Tuning a minibinder against an S24 family peptidase

The target was an S24 family peptidase from an Alphaproteobacteria bacterium.

Target sequence: MTGTEPIPVRSAARGGGDQEMFLEDGPIGYTPRPSNLNGVRGAYAIYMIGDSMEPRYQQGWLLHVNPFKPAIRGRDVVVYKKDKAALIKQFVGWERDALVLRQLNPARELKIPREEVAEVHLVVGVDQEG

Starting minibinder sequence: MSEKELVLESLREQLEFAKKIKDKEQRKHFLNWMKSAVEESTKEYGASEEFDEIMEKIIEALK

A model of the two together, with the target as the first chain:
Amino acid sequence: MTGTEPIPVRSAARGGGDQEMFLEDGPIGYTPRPSNLNGVRGAYAIYMIGDSMEPRYQQGWLLHVNPFKPAIRGRDVVVYKKDKAALIKQFVGWERDALVLRQLNPARELKIPREEVAEVHLVVGVDQEG
Amino acid sequence: MSEKELVLESLREQLEFAKKIKDKEQRKHFLNWMKSAVEESTKEYGASEEFDEIMEKIIEALK
Repeated sequence: MTGTEPIPVRSAARGGGDQEMFLEDGPIGYTPRPSNLNGVRGAYAIYMIGDSMEPRYQQGWLLHVNPFKPAIRGRDVVVYKKDKAALIKQFVGWERDALVLRQLNPARELKIPREEVAEVHLVVGVDQEG
Repeated sequence: MSEKELVLESLREQLEFAKKIKDKEQRKHFLNWMKSAVEESTKEYGASEEFDEIMEKIIEALK
């Protein structure tokens, strides 16, 4: 394994409110590895579900994710909650009691209570053609 | 600010966030993830005193 192999495309189904999604077992396919994910173990892609990040991301665009690159203010993240829900939002910051996020459509700030946050992965690219 | 500086800012804030997680297993999971994130950041931006300092604090918090 050279870290240049295709990356898995994770499957998700919309469920719950606030455009949450739930990852399903196993990948639904593979996509060419973007160069900024070379050597990144666990790198993956996931389709944008819902319209909360329009116009930045359209539903069905394929997002590239680095699970080990820290959240960066102004960049976008995939947030995994303890109950297995996931969200794709803009990262705002870490507060004492909450992870602060922003969605673009409708524009609003969201706070995820500290105890509900499991993992936060950085979106590092997008492929509009999938 | 450089991307490295934004990463350092985020890691420092994230560490204080993680240290306050009440559930011990969740806190350990999050802190172990942070160790991997610092390792990847070191590979991307180069070794530095700032990343070493954060790693030391993560390890101390895991005790």

All structures and binding outcomes described here were predicted by computer, and none was measured.

With E40Y in place, the binder was predicted to engage the target better than the starting design did. The glutamate, on the binder's second helix, had rested against the target's F68. Tyrosine kept that contact, packed against the target's K69 and hydrogen-bonded to its N66. A ring with a polar tip probably suited this mix of aromatic and polar neighbours, enough to outweigh the loss of a salt bridge from binder E44 to K69 and some packing by binder F30. This variant became the template, the design on which further replacements were made.

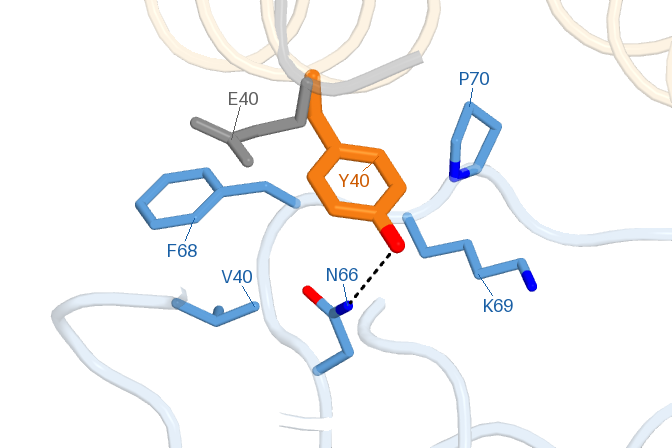
E40Y near the target's N66, F68 and K69, with the old side chain in gray, the new one in orange and target residues in blue. These views use one predicted model apiece and draw its polar contacts as dashes; only those that persist from model to model count as bonds in the text.

The pair E3R and Y40F came out as affinity-reducing in the prediction. On the binder's first helix, E3 had formed a salt bridge with the target's K69 and leaned on its I72; arginine lost both and put a positive charge beside the lysine. Phenylalanine at 40 still packed on F68 and K69 and reached the target's V40, but had no hydroxyl to offer N66. Either the repulsion or the missing hydrogen bond could have been responsible. The template was kept.

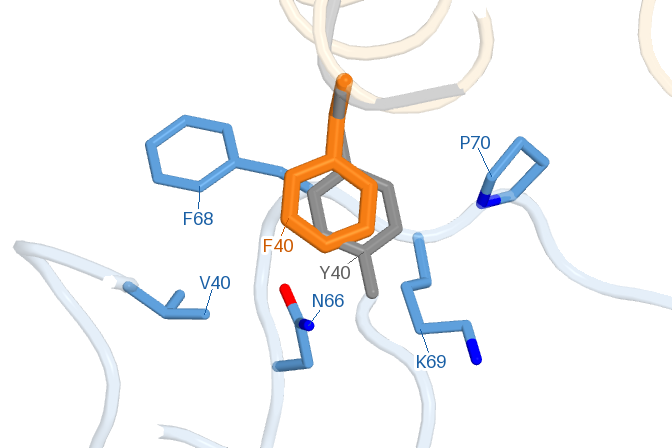
Y40F beside the target's V40, N66, F68 and K69.

The variant with E9H and A37Y showed a large loss in computed affinity. In the template, E9 on the first helix paired with the target's R73, while A37 on the second only grazed its F68 and P70. The variant could not be placed reliably on the target, so its contacts were unknown. Histidine may have forfeited the charge pairing, or tyrosine may have been too big for the alanine's space. Neither was retained.

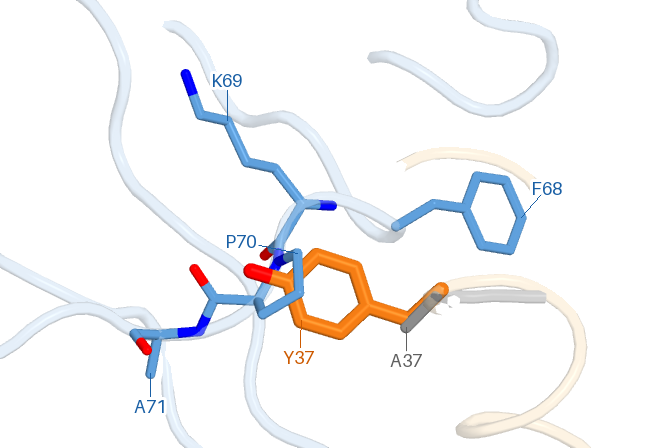
A37Y, laid onto the earlier design's pose, with the target's F68, K69 and P70.

Together, E13I and Q26H were expected to weaken the complex greatly. Isoleucine at 13, on the first helix, packed on the target's W94 as glutamate had. On the second helix, Q26 had lain against the target's K82 and E115 and hydrogen-bonded to the backbone at R114, E115 and V117. Histidine kept most of this and touched the target's E116, but lost the bond to R114, while binder S10 lost its hydrogen bond to W94. These modest changes did not clearly explain so large a drop, and the template stood.

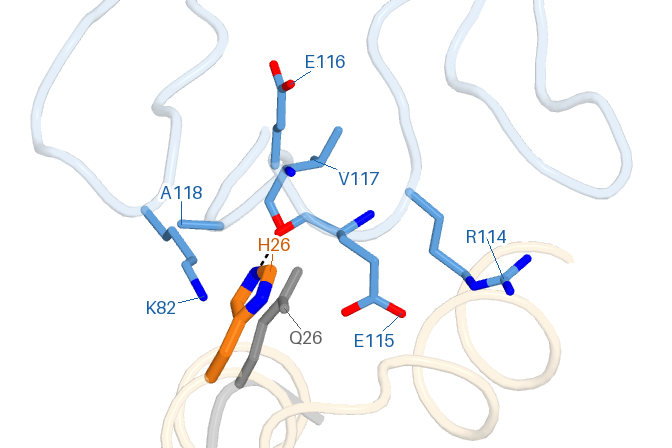
Q26H among the target's K82, R114, E115, E116 and V117.

Adding E9V and L11W made predicted binding weaker. Valine gave up the salt bridge to the target's R73 and found no lasting partner. L11, on the first helix, had packed on the target's P70, and tryptophan extended this to K69. Although a few contacts appeared elsewhere, the binder's E3, L6 and V7 all came away from the target's I72, suggesting that the bulky ring had shifted the helix. Both replacements were dropped.

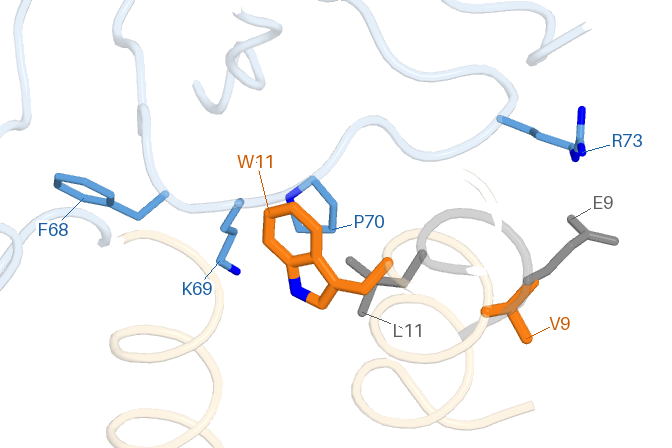
L11W and E9V with the target's F68, K69, P70 and R73.

Carrying L11K and Q26N, the binder engaged the modelled target far worse than the template did. No trustworthy bound arrangement emerged, so any explanation rested on the old contacts. Lysine put a charge where leucine had covered the target's nonpolar P70, and asparagine may have been too short to reach glutamine's backbone partners around the target's E115. This variant could not separate the two effects and was set aside.

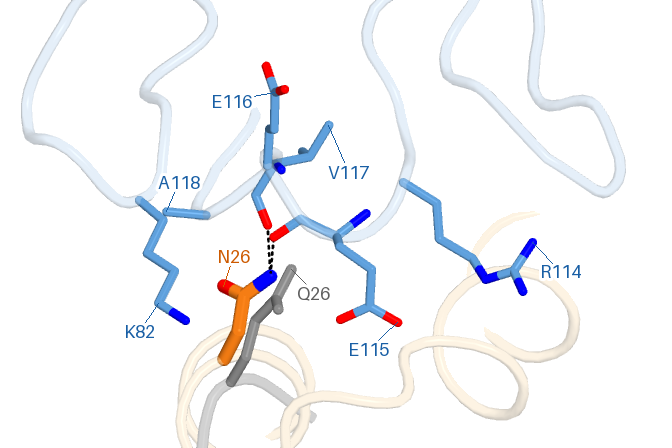
Q26N with the target's K82, R114, E115 and V117.

The combination of L6Q and E13G was roughly affinity-neutral by prediction. Glutamine at 6, on the first helix, packed on the target's I72 as leucine had, while glycine at 13 left almost nothing against W94. The salt bridge from binder E9 to the target's R73 disappeared, and the binder's S10, F30 and W33 gained contacts. Unless these changes cancelled out, neither that bridge nor a side chain at 13 was essential. The template did not change.

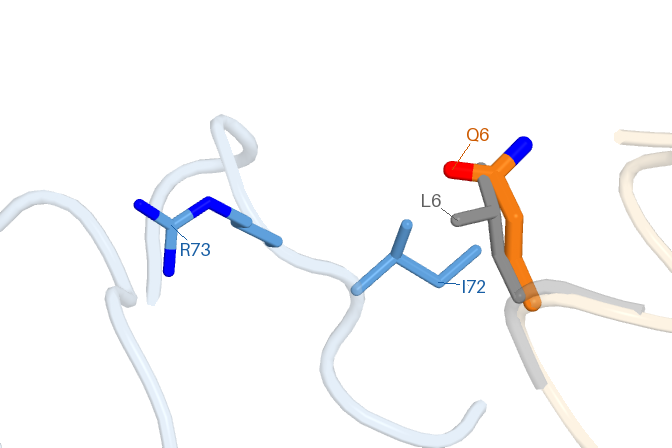
L6Q next to the target's I72 and R73.

Tested alone, L11I brought no real change in computed affinity. Isoleucine packed on the target's P70 just as leucine had. The two side chains match in size and are both nonpolar, so the different branching apparently mattered little against the proline ring. The template kept leucine.

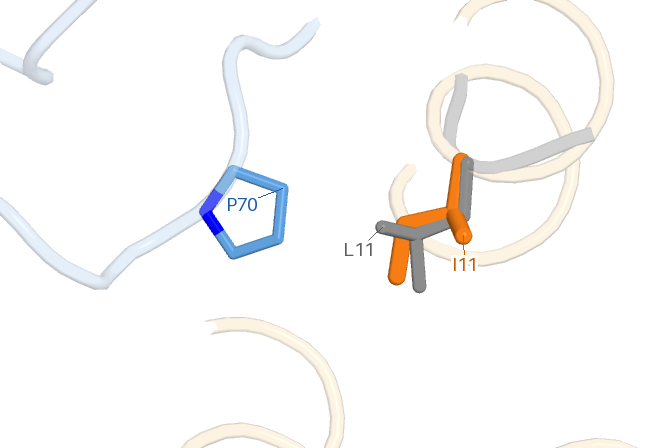
L11I against the target's P70.

The replacements E13D and Q26L were expected to strengthen the complex. Aspartate, shorter than glutamate, still packed on the target's W94. Leucine surrendered glutamine's hydrogen bonds to the target backbone but packed on K82, E115 and A118, plausibly using the carbon-rich stems of the charged residues as a nonpolar surface. Nearby, D23 in the binder's loop gained a salt bridge to K82 and a backbone hydrogen bond to E115, and binder F30 regained contact with A118. Neither replacement could be credited alone, and both entered the new template.

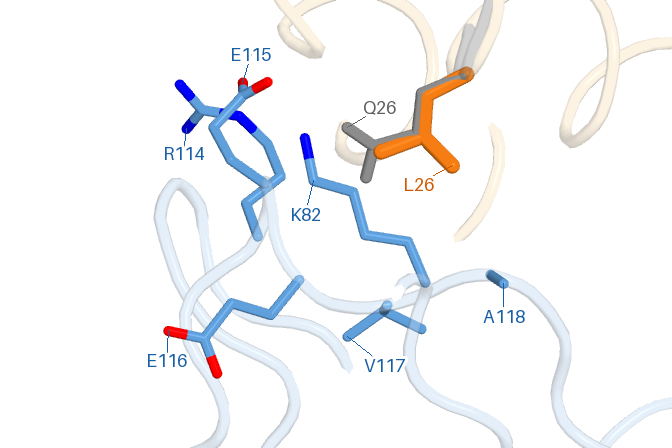
Q26L with the target's K82, E115, V117 and A118.

Introducing E3W and L26A made modelled binding much weaker. Tryptophan at 3 stayed on the target's I72 but could not form the salt bridge with K69, which paired with binder E44 instead. Alanine at 26 hardly reached the target's K82 and lost E115 and A118 altogether. A missing charge pair and a gap beneath the second helix were both plausible costs, and the variant was discarded.

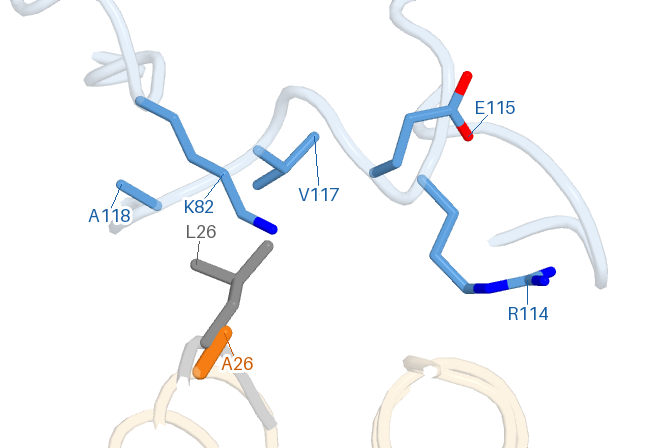
L26A with the target's K82, E115 and A118.

With L11Y and A37I, predicted engagement of the target fell far below the template's. Tyrosine still packed on the target's P70, and isoleucine turned alanine's faint touch into real packing on F68 and P70. However, the binder's E3 and V7 left the target's I72, and binder S10 lost its hydrogen bond to W94. Enlarging two side chains that faced the same proline may have pushed the first helix out of place. The template was retained.

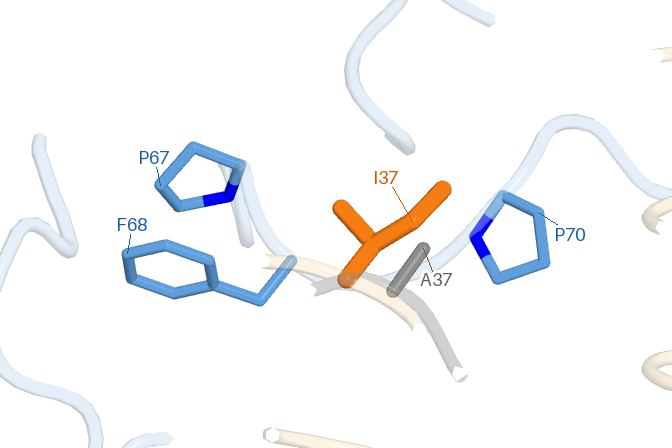
A37I beside the target's P67, F68 and P70.

On its own, I21R was computed to be affinity-reducing. I21, in the loop between the binder's helices, had packed on the target's R114. Arginine kept that contact and added hydrogen bonds to the backbone of R114 and the target's V117, but binder L26 slipped off the target's E115 and binder W33 off its E119. The new bonds apparently did not repay the lost packing, or perhaps the cost of setting one arginine against another. Isoleucine stayed.

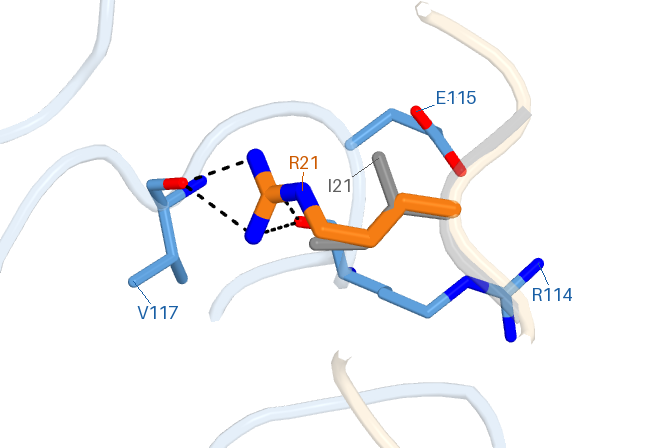
I21R with the target's R114, E115 and V117.

The variant combining V7L and L11E showed a steep loss in predicted affinity. Leucine at 7, on the first helix, packed on the target's P70 and I72 as valine had, and glutamate at 11 still lay on P70. The second helix even gained some packing, though binder K22 lost some against the target's E115. The contacts therefore explained little; one possibility was the cost of shielding a carboxylate from water against a proline. Neither replacement was carried forward.

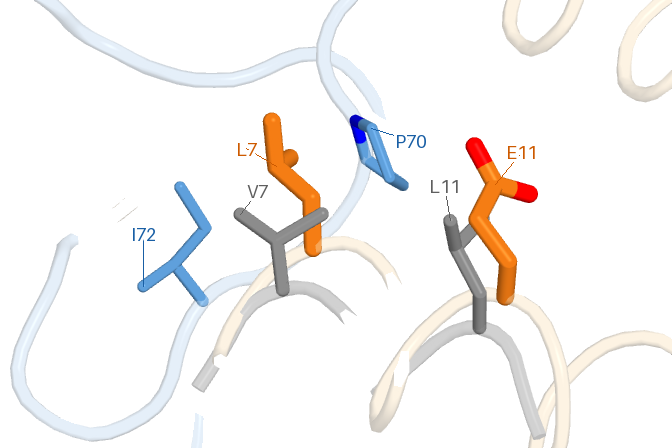
V7L and L11E facing the target's P70 and I72.

K20G was expected to leave the complex about as stable as before. At the end of the binder's first helix, lysine had packed on the target's R114 and bonded to it through its own backbone. Glycine lost the packing but preserved the hydrogen bond, which needs no side chain. The lysine side chain thus seemed to contribute little, and the template stayed as it was.

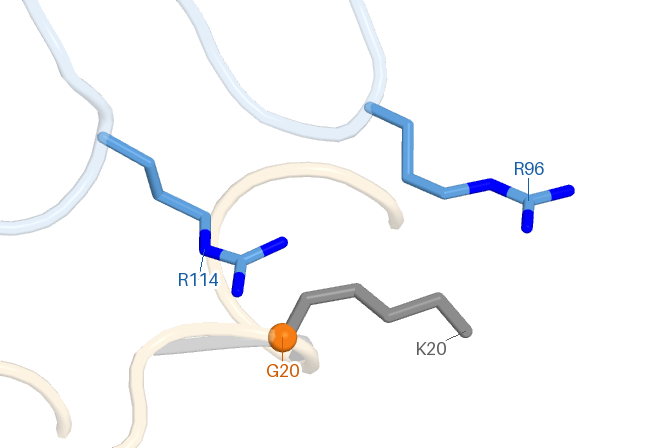
K20G near the target's R96 and R114.

Adding K20G and L26N together made little difference to predicted binding. Glycine again kept the backbone bond to the target's R114. Asparagine packed only on the target's K82, losing leucine's contacts with E115 and A118; binder D23 also lost its bond to E115, and binder K22 came close to the like-charged R114. The contacts did not show why this was tolerated. The result did suggest that L11K had been the larger problem in the earlier variant with Q26N, although the template had differed then. K20 and L26 were kept.

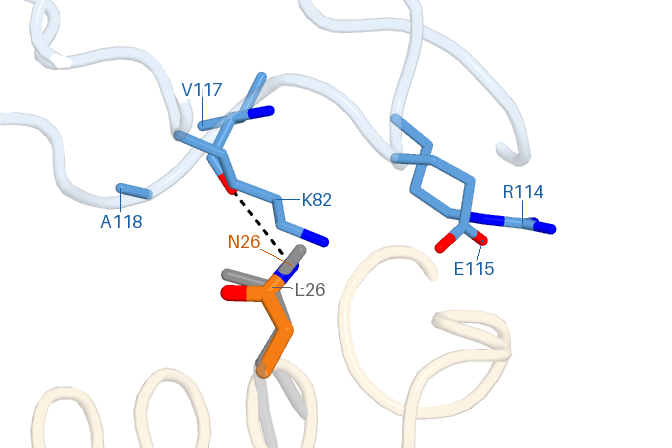
L26N with the target's K82, E115 and A118.

With Q14I and S36I in place, the binder was predicted to hold the target less well than the template did. Isoleucine at 14, on the first helix, packed on the target's W94, and isoleucine at 36, on the second, packed on its F68, like the residues they replaced. Binder W33, however, lost its packing on the target's E119 and V120. Branched bulk close to the backbone may have propped the binder away from that strand. The variant was not kept.

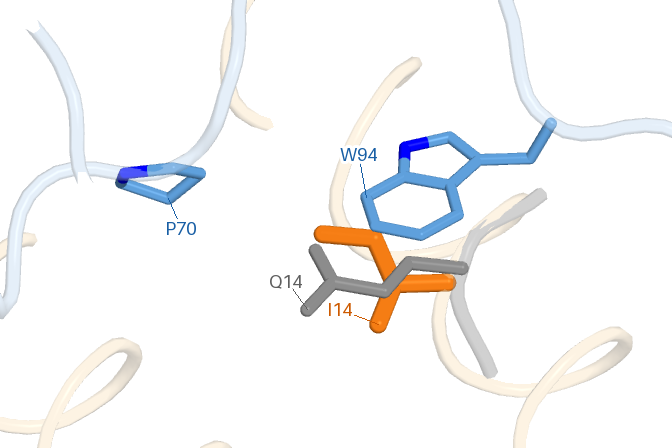
Q14I with the target's P70 and W94.

The pair Q14A and S36G came out as affinity-enhancing in the prediction. Alanine still packed on the target's W94, whereas glycine only brushed its F68. Binder K20 gained contact with the target's R96, while the binder's E3 and V7 left I72 and F30 left A118. Set beside the isoleucine result, this suggested that smaller residues let the helices settle better, though the contacts did not establish that or show which replacement mattered. It also cautioned against blaming earlier losses on I72 alone. This variant became the template.

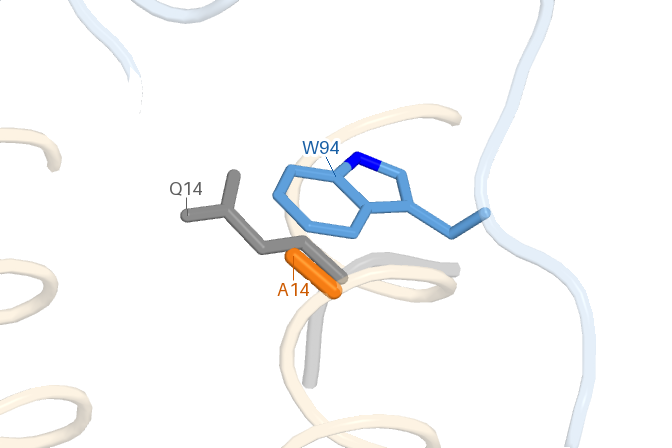
Q14A against the target's W94.

That template was the best design overall. It carried E13D, Q14A, Q26L, S36G and E40Y, had a confidently modelled interface, and was predicted to bind far better than the starting design.

Final sequence: MSEKELVLESLRDALEFAKKIKDKELRKHFLNWMKGAVEYSTKEYGASEEFDEIMEKIIEALK

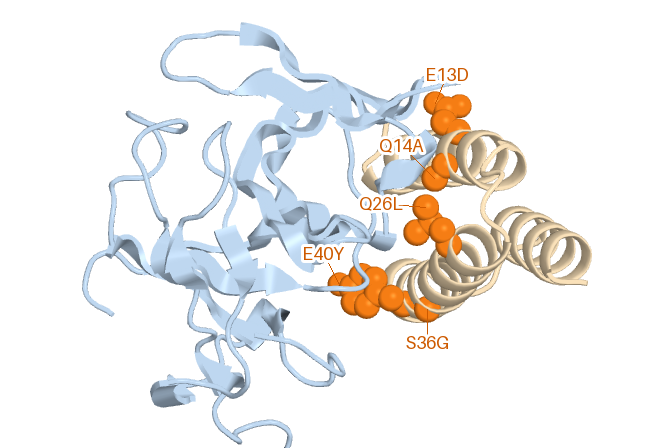
The whole final complex, with the target in pale blue, the binder in pale orange and the side chains that differ from the start as orange spheres.

The predictions favored a binder that covered the target's F68 and W94 regions without crowding them. The binder's W33 and Y40 lay on F68, with Y40 also hydrogen-bonding to N66, while its F17 and F30 packed on W94 and V117 and its S10 hydrogen-bonded to W94. Of these binder positions only 40 was varied, so the others' importance was inferred from contacts. Around this core, the favored choices were a medium nonpolar residue at 11 against the target's P70, isoleucine at 21 against its R114, and leucine at 26 against its K82, E115 and A118, with asparagine tolerated there. Small residues at 14, 36 and 37 accompanied the best result, as did acidic residues at 3 and 23 facing the target's K69 and K82. Positions 6 and 20 appeared forgiving.

The clearest predicted liability was arginine at 21. With less certainty, because they were tested in pairs, the predictions also argued against charged or aromatic residues at 11, added bulk at 37, isoleucine at 14 or 36, histidine or alanine at 26, and losing the acid at 3 or the tyrosine hydroxyl at 40.